# An antibody Fv against a HicA family toxin

The starting design was an antibody Fv set against a short run of strands and their connecting loops on a type II toxin-antitoxin system HicA family toxin from Bacteroidaceae. All structures and binding outcomes here came from calculation, and none from experiment.

Target: MILIFVSLRRGSSVLHNFFVKLLKRKEAGVKYNELERLLKKAGCKLVDDGGRHPTWFSPKTGKHFQTSHHKSEEVKPGTLKSIKRDAGID

Starting Fv: VH: QVQLVQSGPEVKKPGASVKVSCKASGYISTNPYISWVRQAPGQGLEWLGWIDLNSGSTNYAQKFQGRVTMTTDTSTSTASMELRSLRSDDTAVYYCARGPVFKGPGTSKPSLTFMSPWGQGTLVTVSS VL: DIQMTQSPVSLSASVGDRVTITCRASQSIRKKLNWYQQKPGRAPKLLIYYAHILQTGGPSRFSGRGSETEFSLTISSLQPEDFATYYCQQGRSEPPTFGQGTKLEIK

Structure prediction before any mutation:
């Protein structure tokens, strides 16, 4: 974990992809901005950013789901599990 | 991943009925809505309605209410559309397409978006 | 019902040209506007959804813009395979409705 954070500060694309893989495995402690990076990497699309909550679409699952405009807030564990399922992320 | 394959072309006389089938291959349980859209020769696209393949729930375009029936066979993942009391101006290519109804965010409430994929189309010719 | 009006009805252009097709909704549809490409004898194919998102596998020369009632589809450098009829479709409310189509021909 510590080595991963140091490498991401240097902007390496290989280590960025490794960090994204680690985020896929986390069950808690994920912020919405981190979740958004995970969603983009998984192929999800932001389809409405002007509503009360950002709305995303997963081409893999065919489902829409919502995140939060509060990018630095932690995603509650139950919400994170639900979004991962709707997004098609293990 | 999802493919839609339609039944073959039909030739009918005025006053008859036609039934066009649309078989979905691939797993569609998350987005089970199938629309029917037709296109008369040289013309634009006209939506006839949708059916939910899982529940059999339907919504028909007002123009076709009373003349169209959509059904489903969940064991074969097949939607069918029957158009009755055919007229010559019903001559068209009839398409099935997945959508535009999709599951809403974090709920079972449907959301309207786009249609993809489409079946290959079924030409229905109505002539005497 | 929400009426969708496309313009032009037909358009001639040369390979390499920048082409723009427009679509107007009779009331606000926010960004719930889709574009389909249909080649002769073939089914329509989703090209752009939510006004600006290019469908996976679509050519990057296609782009969409707009919101509310005014929308456009732009081809940055027309290719021979882009001859088709283009349809817009609103996904805001039932019934889903289509524009009349824009036929794009080579000059």
């Amino acid at each position: 974990m510590i080595l991963i954070f140091v490498s991401l500060r240097r902007g390496s694309s290989v280590l960025h992809n490794f960090f994204v893989k680690l985020l896929k495995r986390k069950e808690a402690g994920v912020k919405y901005n981190e979740l958004e990076r995970l969603l983009k990497k998984a192929g999800c699309k932001l389809v409405d950013d002007g509503g009360r909550h950002p709305t995303w679409f997963s081409p893999k699952t065919g489902k829409h789901f919502q995140t939060s405009h509060h990018k630095s807030e932690e995603v509650k564990p139950g919400t994170l599990k639900s979004i991962k399922r709707d997004a098609g992320i293990d | 991943q999802v493919q839609l394959v339609q039944s073959g072309p039909e030739v009918k006389k005025p006053g008859a009925s036609v039934k066009v089938s649309c078989k979905a291959s691939g797993y569609i349980s998350t987005n089970p809505y199938i629309s029917w859209v037709r296109q008369a020769p040289g013309q634009g696209l006209e939506w006839l309605g949708w059916i939910d393949l899982n529940s059999g729930s339907t919504n028909y375009a007002q123009k076709f209410q009373g003349r169209v029936t959509m059904t489903t066979d969940t064991s074969t993942s097949t939607a069918s559309m029957e158009l009755r009391s055919l007229r010559s101006d019903d001559t068209a290519v009839y398409y099935c397409a997945r959508g535009p109804v999709f599951k809403g965010p974090g709920t079972s409430k449907p959301s309207l978006t786009f249609m993809s994929p489409w079946g290959q189309g079924t030409l229905v010719t109505v002539s005497s | 019902d929400i009426q969708m009006t496309q313009s032009p009805v037909s358009l001639s252009a040369s390979v390499g040209d920048r082409v723009t097709i427009t679509c107007r909704a009779s009331q606000s549809i926010r960004k719930k506007l889709n574009w389909y490409q249909q080649k002769p004898g073939r089914a329509p194919k989703l090209l752009i959804y939510y006004a600006h998102i290019l469908q996976t596998g679509g050519p990057s020369r296609f782009s969409g813009r707009g919101s509310e009632t005014e929308f456009s589809l732009t081809i940055s450098s027309l290719q021979p395979e882009d001859f088709a009829t283009y349809y817009c479709q609103q996904g805001r409310s039932e019934p889903p409705t289509f524009g009349q189509g824009t036929k794009l021909e080579i000059k």

Antibody residues carry H: or L: for the heavy or light chain and are numbered sequentially along each, not by an antibody scheme. Unprefixed residues belong to the target.

From CDR-H3, H:F102 lay against F57 and G62, H:F114 against F57, and H:P105 against H64. In CDR-H1, H:T30 touched K63 and hydrogen-bonded to the T61 backbone. On the light side, L:R30 formed a salt bridge with D48, L:I53 met K45, and L:Y50 covered V47 while hydrogen-bonding to H64. Each step modified the best design so far, called the parent, and was compared with it.

## The surface around H64

Step 1, H:P105G + H:F114M, replaced the proline beside H64 and a ring beside F57. Predicted affinity decreased, and the variant could not be placed reliably. A looser loop or the loss of aromatic contact could have been responsible.

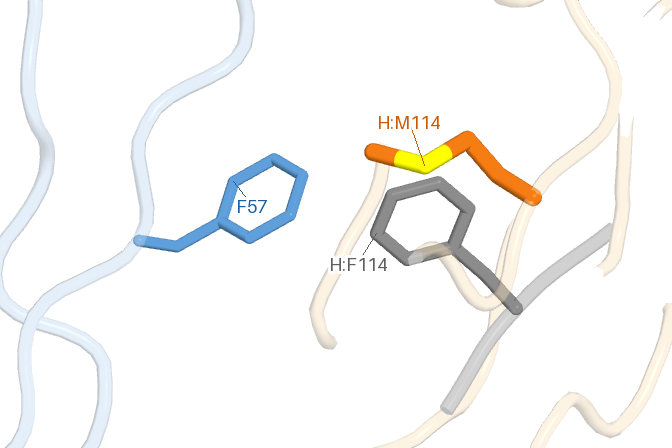
H:F114M near F57, with the old side chain gray, the new one orange and the target blue. Throughout, dashed lines are the polar contacts of just the one model drawn; the discussion ignores those that don't recur across predictions.

In step 2, H:T113M + L:Y50K changed a threonine that grazed H64 and the tyrosine bridging V47 and H64. The pair scored below the parent, again without a dependable binding mode. Lysine cannot reproduce a flat ring tipped with a hydroxyl, though the methionine may also have contributed.

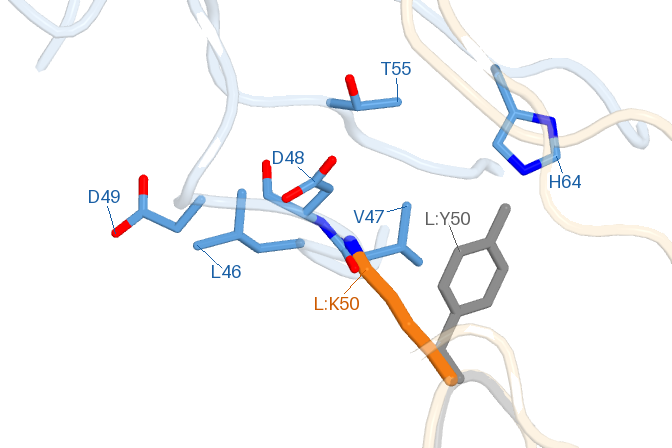
L:Y50K overlaid on the earlier pose, near V47, D48 and H64.

Step 3 combined H:G106R + L:Y50T, altering that tyrosine and a glycine with no consistent contact. Predicted affinity fell, and the placement was uncertain. Threonine keeps a hydroxyl but is probably too short to span V47 and H64; the arginine's effect could not be separated.

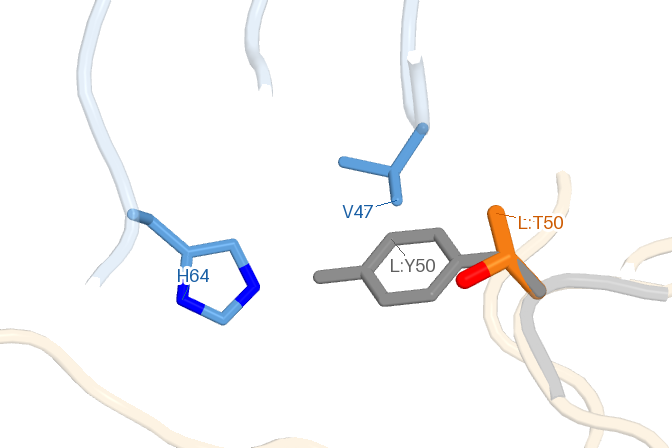
L:Y50T overlaid on the earlier pose, beside V47 and H64.

H:P105I + H:G106A, in step 4, changed the proline against H64 and its noncontacting neighbor. Predicted affinity was essentially unchanged, and the parent stayed. The Fv moved and neither new residue held a contact, suggesting that the proline's contact was dispensable.

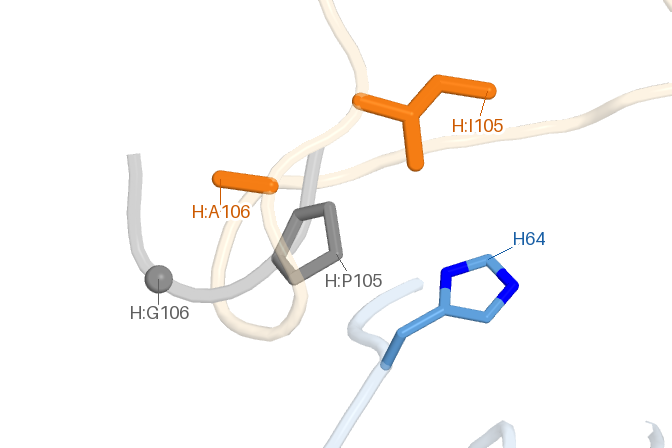
H:P105I + H:G106A near H64, with the old binder overlaid on the new pose.

Step 5 made H:P105R + L:I53F, at the positions touching H64 and K45 respectively. Predicted affinity increased, and this became the parent. In an altered pose, H:R105 formed a salt bridge with D86 and L:F53 covered both K45 and V47. H:F102 also reached T55, and H:T113 settled against H64 with a hydrogen bond. The charge pair, the broader nonpolar contact and the repositioning could each have helped.

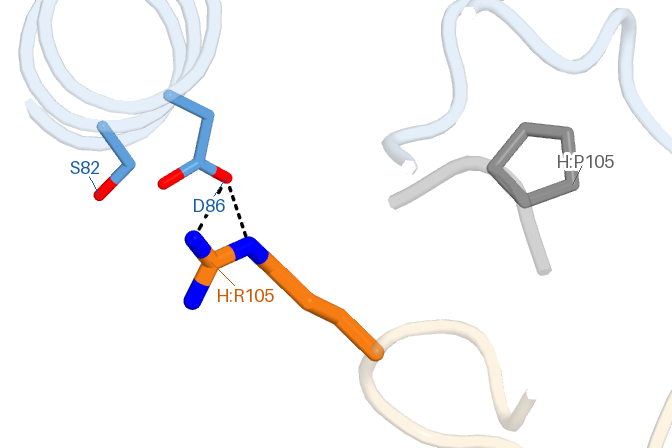
H:P105R near S82 and D86, with the old binder overlaid on the new pose.

## The light chain and the K45–V47 strand

Step 6 introduced L:K31T at a CDR-L1 lysine that made no persistent target contact. It scored far below the parent, and no trustworthy complex emerged. The contacts did not explain this.

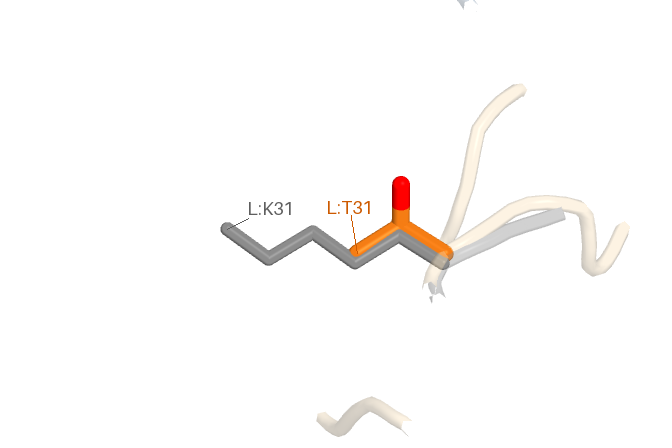
L:K31T overlaid on the earlier pose, with no target residue close enough to draw.

With L:F53R, step 7 exchanged the ring over K45 and V47 for arginine. Predicted affinity dropped sharply, leaving the Fv's position unresolved. A positive charge probably suited neither the nonpolar valine nor the similarly charged lysine.

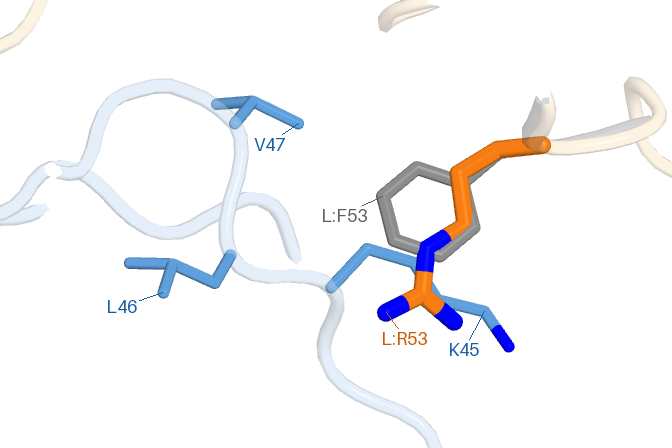
L:F53R overlaid on the earlier pose, beside K45, L46 and V47.

Step 8, L:Y49E, altered a framework tyrosine resting against K45, V47 and F57. The result was a large decrease in predicted affinity, with no reliable placement. Although glutamate might have paired with K45, this patch apparently needed the ring's nonpolar surface more.

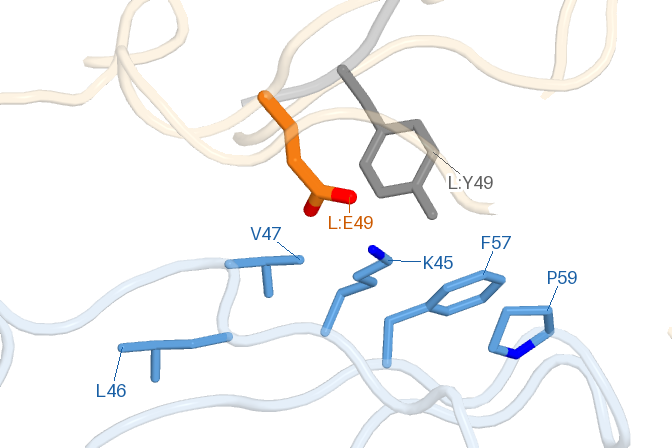
L:Y49E near K45, V47 and F57.

## The F57 patch and neighboring strand

In step 9, H:P100Y + H:G104P changed a proline with no regular contact and a glycine that brushed Q66. The variant scored above the parent and replaced it. H:Y100 now lay against F57 and G62, while H:P104 still only brushed Q66. As the Fv resettled, L:Y50 engaged H64 through both packing and a hydrogen bond, and L:F53 extended to L46. The H:R105–D86 salt bridge disappeared, as did the H:T113 hydrogen bond and H:F114 contact with H64. Added aromatic surface or a stiffer loop may have outweighed those losses.

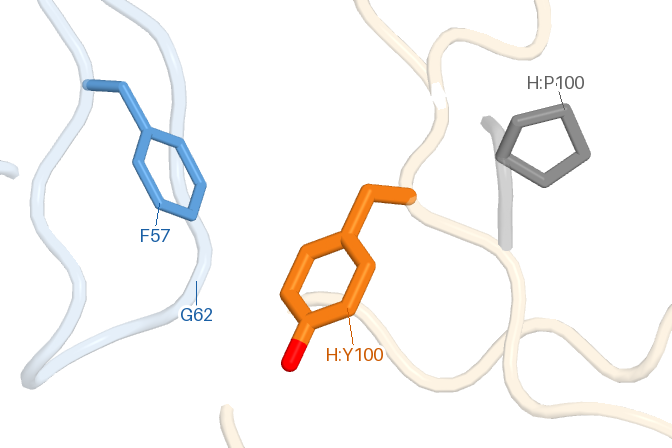
H:P100Y beside F57 and G62, with the old binder overlaid on the new pose.

Step 10 made H:Y100K alone, removing that ring from F57 and G62. It scored about level with the parent, which was retained. The lysine merely skimmed G62 and H64, and H:T113 and L:Y50 lost their packing against H64. The ring therefore seemed inessential, cautioning against crediting it with the previous gain.

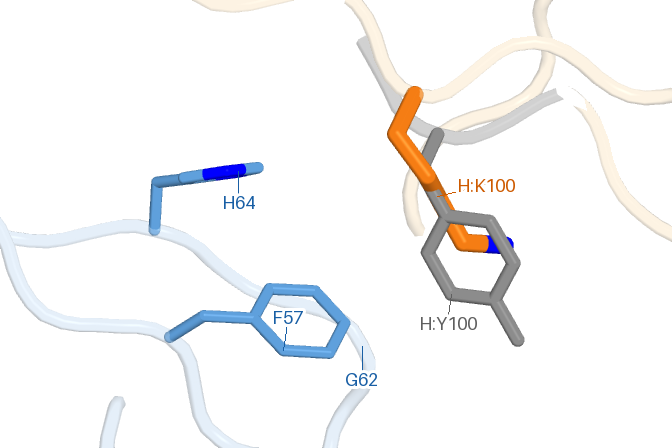
H:Y100K near F57, G62 and H64.

L:F53D, in step 11, replaced the phenylalanine spanning K45, L46 and V47. Predicted affinity decreased steeply. Aspartate kept only the K45 contact. Both charges had now fared badly here, pointing to nonpolar coverage of the strand as the likely requirement.

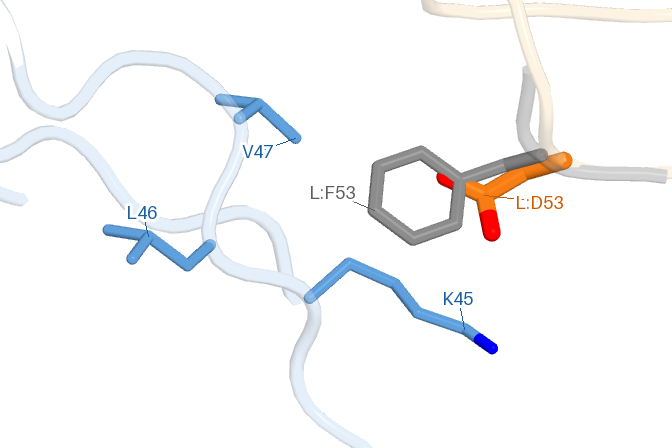
L:F53D beside K45, L46 and V47.

## The T61–K63 turn and the surrounding contacts

Step 12 introduced H:T30P, where the threonine by now only grazed T61 and K63. Predicted affinity rose, and the substitution was carried forward. Proline sat more fully against both residues. Its compact ring probably fitted the turn better, and it may also have steadied CDR-H1.

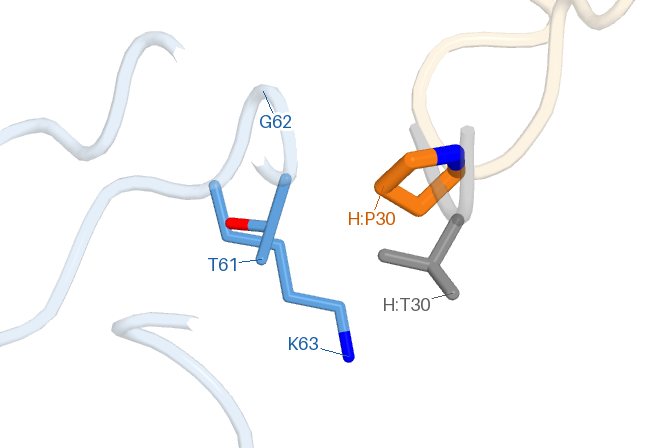
H:T30P beside T61, G62 and K63.

Step 13, H:P30D + H:F114A, changed that proline and the phenylalanine against F57. It scored far below the parent. Aspartate still met T61 and K63, and H:N31 gained contact with G62, but alanine no longer reached F57. H:R105 lost its contact with H53 and its backbone hydrogen bond to Q66, and L:R30 left G50. Uncovering F57 was a plausible cause, though the aspartate may have shared the blame.

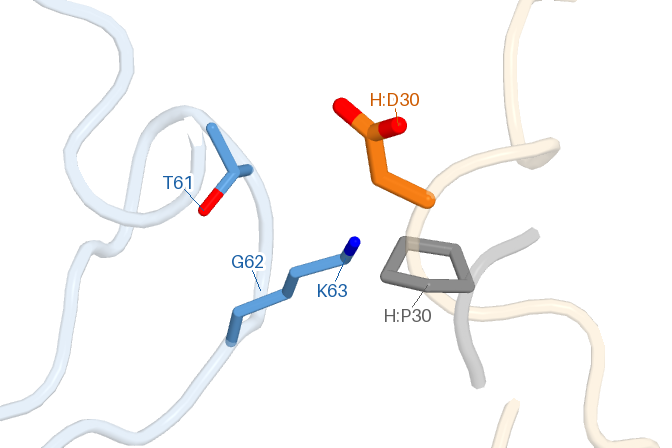
H:P30D beside T61, G62 and K63.

In step 14, H:Y100V + L:K32I replaced the tyrosine on F57 and G62 and a lysine salt-bridged to D48. Predicted affinity decreased. Valine only lightly met F57 and H64, isoleucine made no lasting contact, and L:R30 lost G50. Since the tyrosine had been replaceable by lysine, the missing salt bridge was the likelier explanation, although it was not isolated.

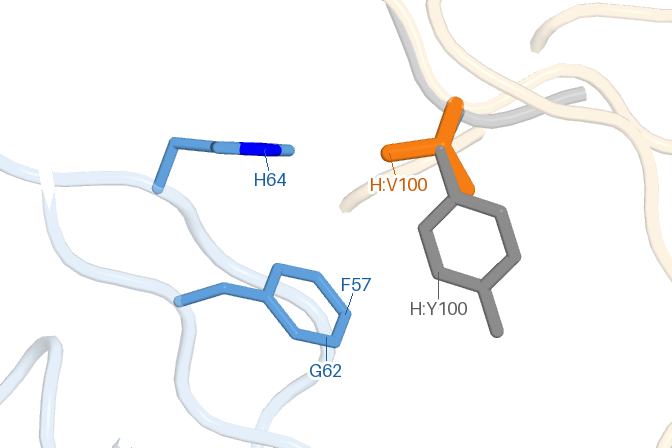
H:Y100V near F57, G62 and H64.

H:P104G + L:F53I, in step 15, restored the starting residues at the positions brushing Q66 and covering K45–V47. This scored far below the parent. Glycine held no contact, and isoleucine kept K45 and V47 but missed L46. The H:F102–Q66 and L:R30–G50 contacts and the L:K32–D48 salt bridge also went. Greater loop freedom, reduced strand coverage or both may have loosened the wider interface.

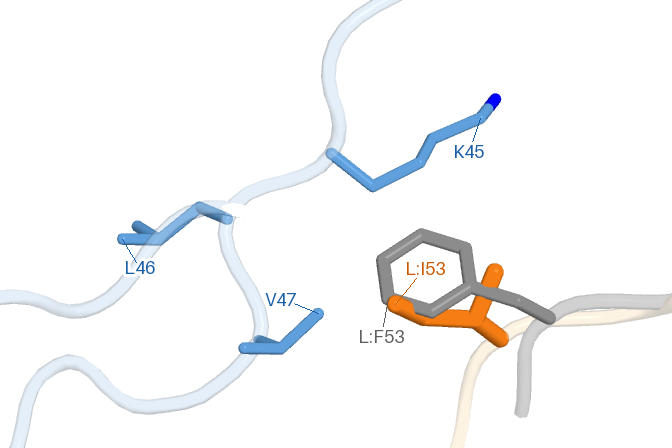
L:F53I beside K45, L46 and V47.

Step 16, H:Y100R + L:Y50R, exchanged the tyrosines on F57 and G62 and on V47 and H64. Predicted affinity fell heavily, and the complex could not be modelled with confidence. Position H:100 had tolerated a positive charge, whereas every variant lacking L:Y50 had scored lower, so suspicion fell mainly on the light-chain substitution.

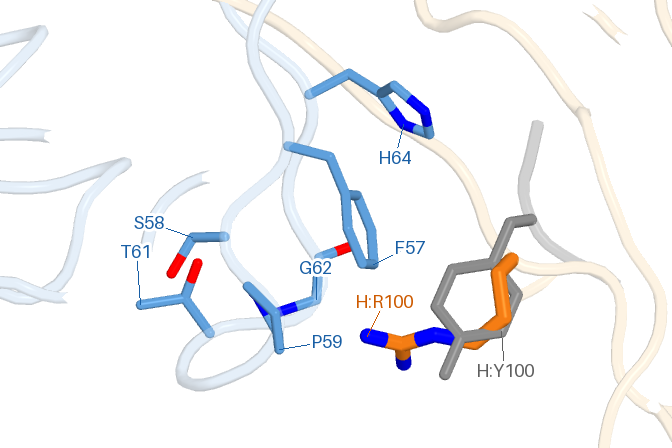
H:Y100R overlaid on the earlier pose, near F57, G62 and H64.

## What the target wants from a binder

The best design came from step 12 and carried H:T30P + H:P100Y + H:G104P + H:P105R + L:I53F. Its modelled interface was confident, and its predicted affinity was far above that of the start.

Final Fv: VH: QVQLVQSGPEVKKPGASVKVSCKASGYISPNPYISWVRQAPGQGLEWLGWIDLNSGSTNYAQKFQGRVTMTTDTSTSTASMELRSLRSDDTAVYYCARGYVFKPRGTSKPSLTFMSPWGQGTLVTVSS VL: DIQMTQSPVSLSASVGDRVTITCRASQSIRKKLNWYQQKPGRAPKLLIYYAHFLQTGGPSRFSGRGSETEFSLTISSLQPEDFATYYCQQGRSEPPTFGQGTKLEIK

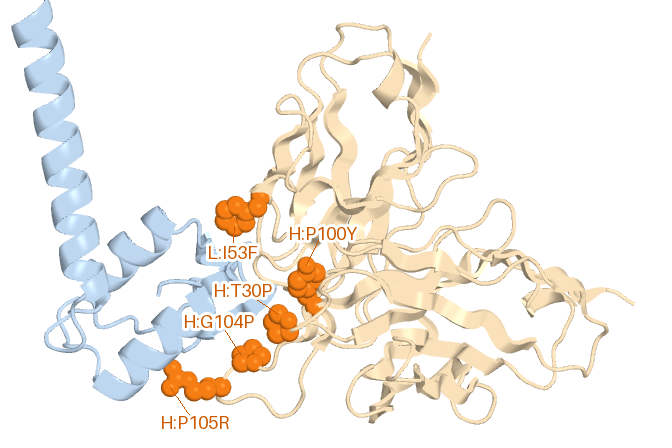
The final complex, with the target pale blue, the binder pale orange and side chains that differ from the start as orange spheres.

The predictions favor aromatic coverage of the K45–V47 strand, F57 and H64. Single substitutions support L:F53 and L:Y49 most directly, while the evidence for L:Y50 and H:F114 comes from paired changes. H:F102, never varied, completes the surface over T55, H64 and Q66.

Around that core, they favor proline at H:30 against the T61–K63 turn, where H:N31 hydrogen-bonds to the G62 backbone, and positive side chains at L:30 and L:32 facing D48. H:P104 and H:R105 are reasonable to keep near Q66 and H53, though neither was tested alone. H:100 accepts tyrosine or lysine.

They argue against charge at L:53, acid at L:49, and shrinking the rings that cover the strand and flank it at L:50 and H:114. They also favor keeping L:K31, whose replacement was costly despite its lack of a stable target contact.